Researcher: A lone phenylalanine lies among the charged and aliphatic side chains of this largely helical site on Clostridium ribose 5-phosphate isomerase.

The target sequence is: MIDRYYKIIELLCTYYDIDINQSKDFLRSRENKYMFLLLMKKYDCVKKEELMNILKAKSSRSINYNVKKAEEKFLINKEFRDKYLYVEEEIEKML

The starting minibinder, 63 residues long, is: SREEIRRLYEAFQAAADALQERRDAALRAAGPDGQEEVEEAFRDPIEELREVYLEILELEREQ

Structure prediction before any mutation:
Amino acid sequence: MIDRYYKIIELLCTYYDIDINQSKDFLRSRENKYMFLLLMKKYDCVKKEELMNILKAKSSRSINYNVKKAEEKFLINKEFRDKYLYVEEEIEKML
Amino acid sequence: SREEIRRLYEAFQAAADALQERRDAALRAAGPDGQEEVEEAFRDPIEELREVYLEILELEREQ
């Protein structure tokens, strides 16, 4: 069975029309990083140490800060919220 | 029920949109120098909205 993490990454790459081999470059965008962080938190896919490696974060404090910013964007930005909810619905179809 | 959960999501999104409109209006009124004060003032309402969203998620899992 494919790890839940990889299923989510494949769906994100499809949604954003990017090559899965370029997924690390995808995460350099702030909006994309926020989308990724919200999904990792909801589906509990990876440990915080793994998130730090994936995002090249210097500390767990940096991860916590970005998760909080992602949550704020989701709460007060309709465009971003609509994108997240659409992706979340597609993931639920896979599970 | 699924219909009840859908209605809760719709109410949540309406509340989120209204909060965004209030915050944007406050930002326009405060101008660039007042941005930090507006963000501080909206911290608690945003947290309250987050709590509503989390309760909806909990109810959804109970189905």

Modeller: Every structure and binding outcome here comes from computation, not from experiment.

Researcher: Suppose I say that the binder mutations p.Gln13Met, p.Leu49Trp and p.Arg50Asn together impair predicted recognition of the target. True?

Modeller: True, it is predicted to be greatly impaired. In the starting binder, Leu49 and Arg50 rest against target Leu75, Arg50 forms a salt bridge with target Glu71, and Gln13 only grazes the surface. The variant has no reliable pose, so crowding by tryptophan and loss of the bridge are only possible causes. The start remains the working design.

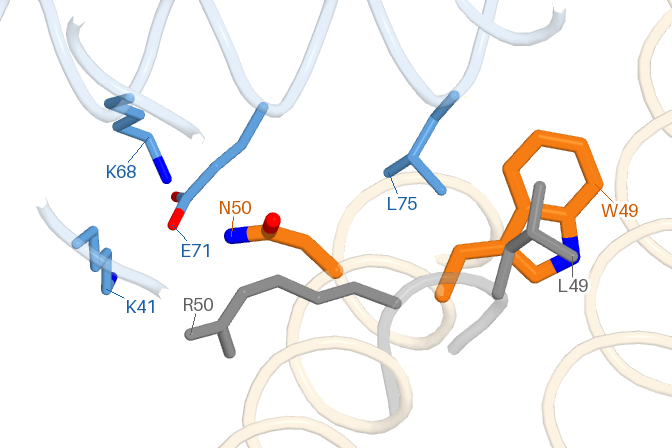
Binder mutations p.Arg50Asn and p.Leu49Trp near target Glu71 and Leu75, with old side chains gray, new ones orange and target residues blue. The close-ups each come from a single predicted structure, whose polar contacts are dashed; the discussion ignores those that don't recur across predictions.

Researcher: What's the verdict on p.Ala16Trp with p.Arg23Phe?

Modeller: Unfavourable, with much weaker predicted binding. Binder Ala16 lightly brushes target Leu75 and Arg81, while binder Arg23 leans on target Ile76. The variant cannot be placed with confidence. Tryptophan may not fit where a methyl group sits, though the two mutations cannot be separated.

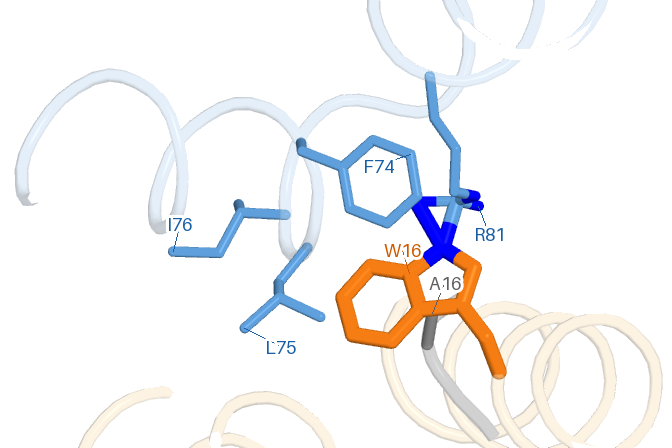
Binder p.Ala16Trp beside target Phe74, Leu75, Ile76 and Arg81.

Researcher: Is the p.Phe12Met variant predicted to bind more tightly or more loosely than the working design?

Modeller: Far more tightly, by prediction. Binder Phe12 lies against target Leu75 and Arg81, whereas Met12 meets target Phe74. Binder Ala16 now settles onto Leu75, and binder Arg50 escapes the like charge of target Lys41, although new like-charge pairings appear at target Lys68 and Glu72. Flexible methionine probably lets the helices seat better than the rigid ring does. This becomes the working design.

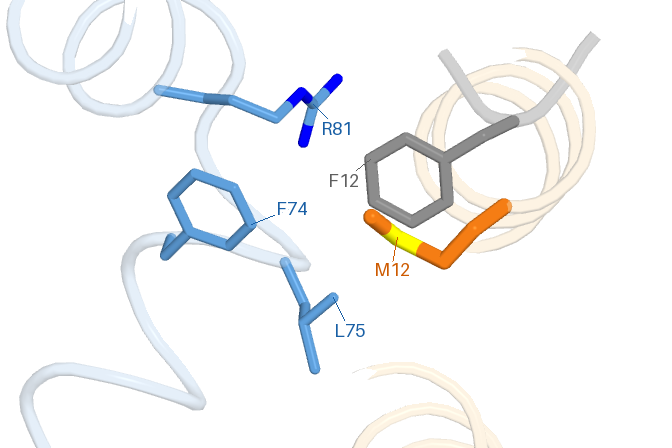
Binder p.Phe12Met with target Phe74, Leu75 and Arg81.

Researcher: Is it true that p.Ala15Gly impairs modelled recognition?

Modeller: Not true; modelled recognition stays about steady. Neither residue makes a lasting contact with the target. Glycine tends to destabilise helices, but no clear cost shows here. The working design keeps Ala15.

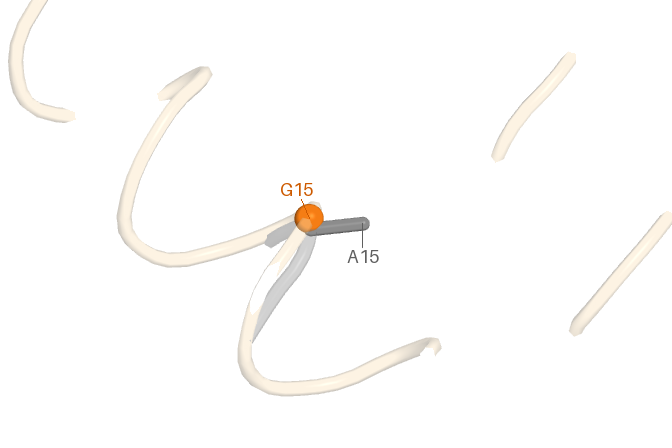
Binder p.Ala15Gly, with no target residue close enough to draw.

Researcher: How do p.Tyr53Ile, p.Leu54Arg and p.Glu60Gln fare together?

Modeller: Unfavourably, with far weaker binding expected. Binder Tyr53 covers target Phe74 and Leu75, binder Glu60 pairs with target Lys42, and binder Leu54 skims target Lys41 and Glu71. No dependable pose emerges for the variant. Losing both a broad aromatic surface and a charge pair could explain that.

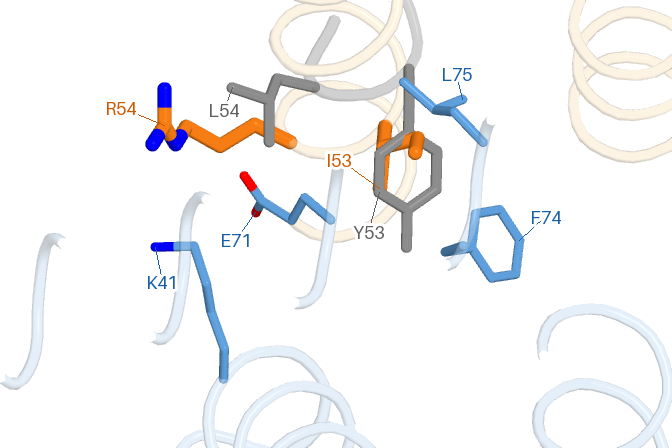
Binder p.Tyr53Ile and p.Leu54Arg near target Lys41, Glu71, Phe74 and Leu75.

Researcher: Does p.Asp17Asn make predicted binding tighter or looser?

Modeller: Neither; it is predicted to bind about as well. The salt bridge from binder Asp17 to target Arg81 becomes a hydrogen bond, and contact with target Lys78 persists. A neutral polar group seems an adequate substitute, but the mutation is not carried forward.

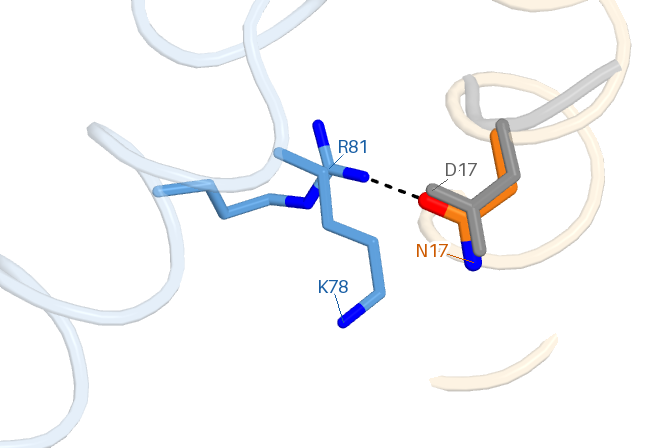
Binder p.Asp17Asn beside target Lys78 and Arg81.

Researcher: Take the claim that p.Glu36Arg impairs predicted recognition. Does it hold?

Modeller: It does not; predicted recognition is essentially level. Binder position 36 has no stable target contact with either charge. Elsewhere, binder Glu47 gains a salt bridge to target Lys68, without evident benefit. Glu36 stays in the binder.

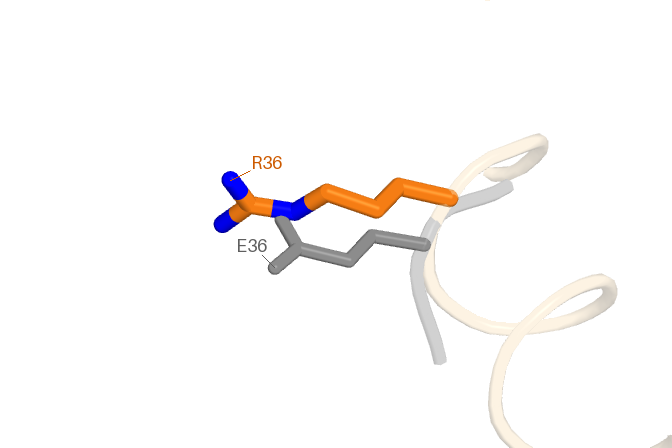
Binder p.Glu36Arg, with no target residue within drawing range.

Researcher: What's the verdict on p.Asp17Ser plus p.Glu60Asn?

Modeller: Neutral. Computed binding is about unchanged. Binder Ser17 hydrogen-bonds to target Arg81 and binder Asn60 hardly reaches target Lys42, so both positions give up salt bridges. Meanwhile, binder Tyr9 gains a hydrogen bond to target Glu88, and binder Gln13 nestles against target Leu85. These gains may offset the losses. The working design stands.

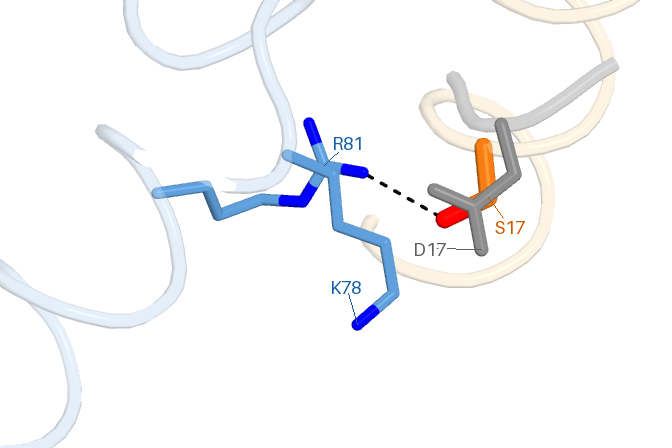
Binder p.Asp17Ser with target Lys78 and Arg81.

Researcher: With p.Asp17Tyr, p.Arg23Trp and p.Leu49Phe, is the modelled grip tighter or looser?

Modeller: Looser in the model, and the binder sits differently. Its residue 17 leaves target Lys78 and Arg81 for Ile76, while its residue 23 moves from Ile76 to target Lys68, Glu71 and Glu72. Binder Phe49 keeps the contact with target Leu75 and adds Arg81. The added rings seem to favour another, poorer arrangement, and none is kept.

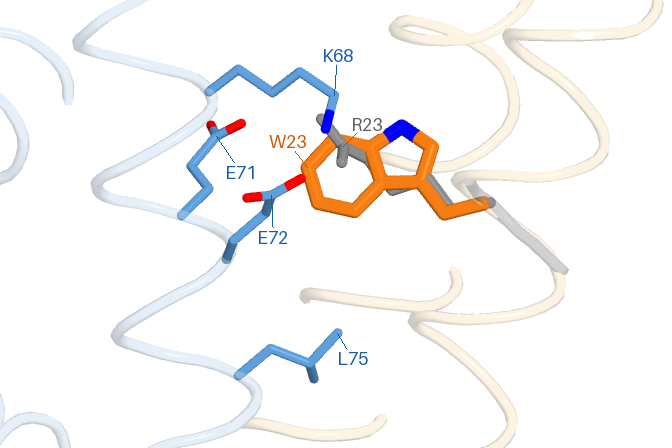
Binder p.Arg23Trp near target Lys68, Glu71 and Glu72, with the old binder laid onto the new pose.

Researcher: Combining p.Tyr9Lys, p.Asp17Glu and p.Asp33Ala impairs predicted recognition. True?

Modeller: Not true; recognition is predicted to improve. Binder Tyr9 only grazes target Lys42, but Lys9 forms a salt bridge with target Glu88, despite Lys42's nearby positive charge. The longer Glu17 switches that position's bridge from target Arg81 to Lys78. Binder Gln20 adds contacts with both, and binder Gln13 meets target Leu85. Binder loop residue 33 has no steady contact either way, so the new charge pairs are plausible contributors, though neither is isolated. All three mutations enter the working design.

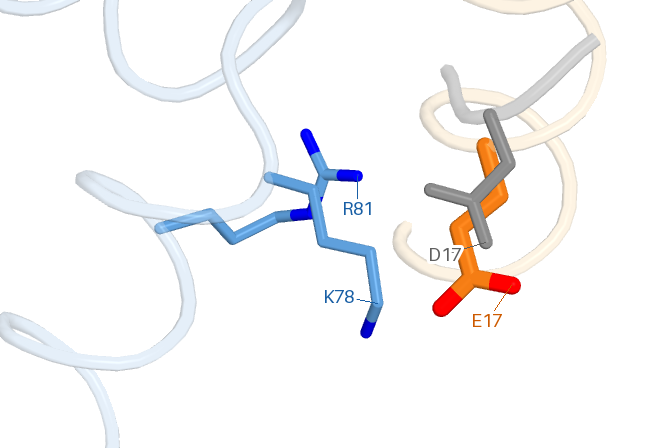
Binder p.Asp17Glu beside target Lys78 and Arg81.

Researcher: What's the verdict on p.Gln13Val, p.Ile46His and p.Tyr53Ile?

Modeller: Unfavourable, with a large predicted loss of binding. Binder Gln13 touches target Leu85, binder Ile46 sits against target Glu72 and Ile76, and binder Tyr53 lies over target Glu71 and Phe74. With all three replaced, there is no trustworthy pose. Both designs containing p.Tyr53Ile fare badly, which suggests the ring matters without proving it.

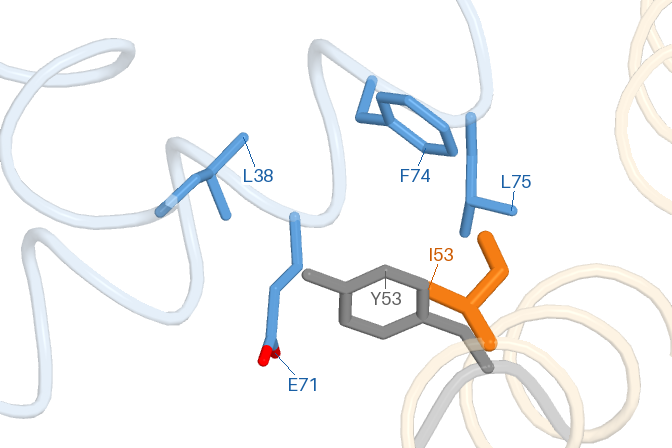
Binder p.Tyr53Ile among target Leu38, Glu71, Phe74 and Leu75.

Researcher: Is a design with p.Lys9His and p.Gln20Tyr expected to hold more tightly or more loosely?

Modeller: Much more loosely, the prediction says, and its placement is uncertain. In the working design, binder Gln20 hydrogen-bonds to the backbone of target Ile76 and Lys78, and also to Arg81. A compact amide can donate and accept hydrogen bonds in a geometry that tyrosine is unlikely to copy. Histidine, mostly uncharged, probably also forfeits the bridge to target Glu88.

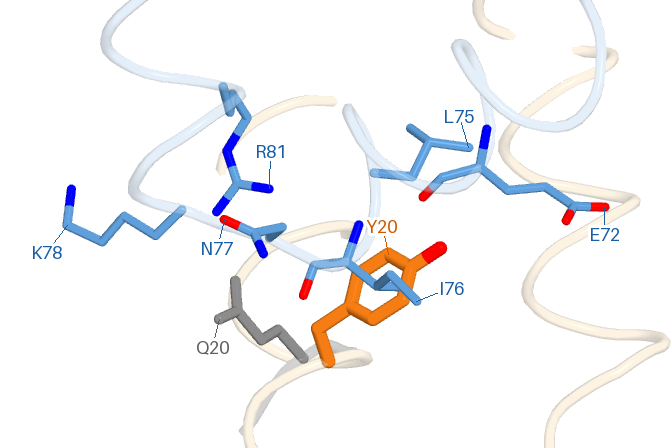
Binder p.Gln20Tyr near target Ile76, Asn77, Lys78 and Arg81, with the variant laid onto the earlier pose.

Researcher: Is it true that p.Gln13Phe with p.Gln20Ile impairs computed recognition?

Modeller: True, computed recognition falls sharply. Binder Phe13 reaches target Phe74 and Arg81 as well as Leu85, but binder Ile20 retains only the contact with target Ile76, since its side chain cannot hydrogen-bond. Nearby packing shifts, and binder Lys9 loses its bridge to target Glu88. The extra hydrophobic contact apparently cannot make up for these losses. The working design is unchanged.

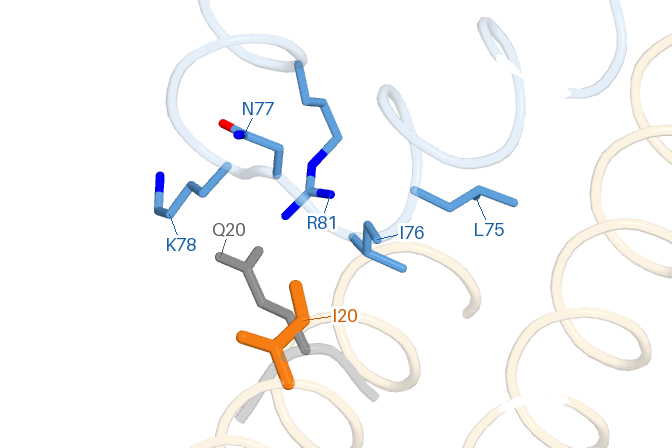
Binder p.Gln20Ile with target Ile76, Asn77, Lys78 and Arg81.

Researcher: And the verdict on p.Gln13Leu with p.Arg61Gln?

Modeller: Favourable: predicted binding improves. Binder Leu13 keeps the contact with target Leu85 and adds Phe74, a good nonpolar match. Binder Arg61 hydrogen-bonds to the backbone of target Lys41, whereas Gln61 bonds to that of both Lys41 and Lys42, and brings no positive charge to these lysines. Binder Glu17 also gains a bridge to target Arg81, though it nears the negative Asp82. Either mutation could be responsible, and both join the working design.

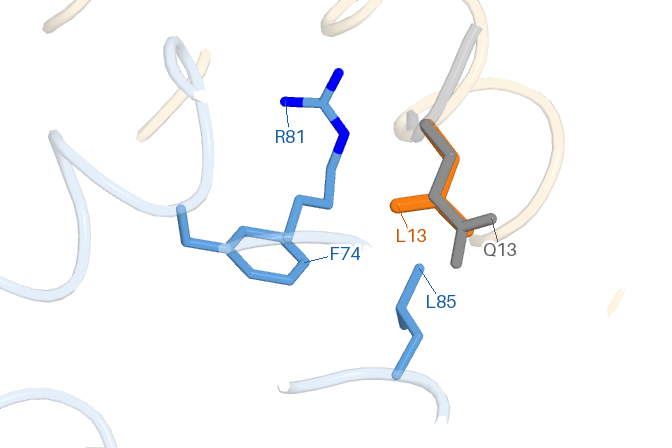
Binder p.Gln13Leu beside target Phe74, Arg81 and Leu85.

Researcher: Do p.Arg50Asp, p.Leu54Glu and p.Glu60Trp tighten or loosen predicted binding?

Modeller: They are predicted to loosen it greatly, leaving no reliable pose. Binder Arg50 bridges to target Glu71 and lies along Lys68 and Leu75, while binder Glu60 pairs with target Lys42. Neither replacement can form the same bridge. Binder Leu54 also borders Glu71, so acids at positions 50 and 54 may both repel it.

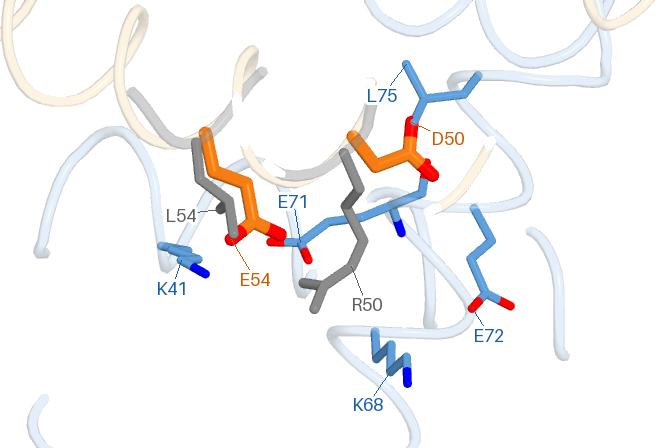
Binder p.Arg50Asp and p.Leu54Glu near target Lys41, Lys68, Glu71 and Leu75, with the variant laid onto the earlier pose.

Researcher: Together, p.Leu13Ile, p.Ala16Arg and p.Glu17Phe impair modelled recognition. True?

Modeller: True, modelled recognition is severely impaired, and no pose is convincing. Binder Ala16 fits against target Leu75 and Arg81, where arginine could bring both crowding and repulsion. Phenylalanine cannot keep binder Glu17's bridges to target Lys78 and Arg81, and isoleucine may fit target Phe74 and Leu85 differently from leucine. Their separate effects are unknown, and none is retained.

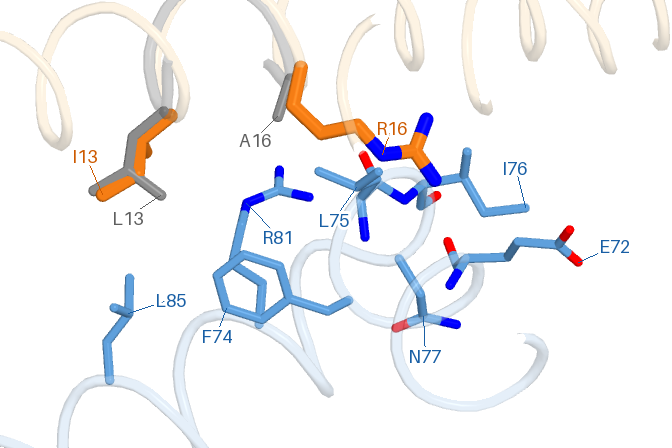
Binder p.Ala16Arg and p.Leu13Ile near target Phe74, Leu75, Arg81 and Leu85, with the variant laid onto the earlier pose.

Researcher: Which design comes out best overall?

Modeller: The one carrying p.Tyr9Lys, p.Phe12Met, p.Gln13Leu, p.Asp17Glu, p.Asp33Ala and p.Arg61Gln. It is predicted to bind far better than the start, with a confidently modelled interface.

Its sequence is: SREEIRRLKEAMLAAAEALQERRDAALRAAGPAGQEEVEEAFRDPIEELREVYLEILELEQEQ

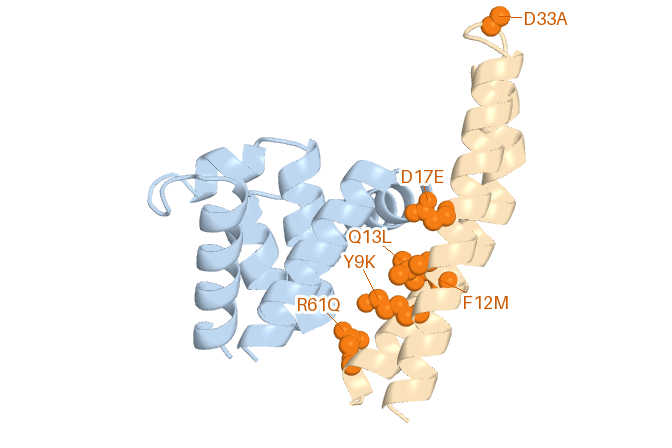
The whole final complex, with the target pale blue, the binder pale orange and side chains that differ from the start as orange spheres.

Researcher: So what does this target want from a binder?

Modeller: The predictions favour close nonpolar cover of target Phe74, Leu75, Ile76 and Leu85, supplied by binder Leu13, a small Ala16, Ile46, Leu49 and the ring of Tyr53. Methionine in place of binder Phe12 is the only gain traced to a single mutation, although Met12 is not among the final design's main contacts.

Around that patch, they favour an amide at binder position 20 for hydrogen bonds to the target backbone, which Gln61 also supplies. Charges are complementary, with binder Lys9 facing target Glu88, Glu17 facing Lys78 and Arg81, Arg50 facing Glu71, and Glu60 facing Lys42. Small neutral polar residues appear tolerable at binder position 17.

They disfavour designs with bulk at binder position 16, aromatics at 17, 23 or 49, or replacements for Gln20, Arg50 or Tyr53. Each of those warnings is an inference from mutations made in combination.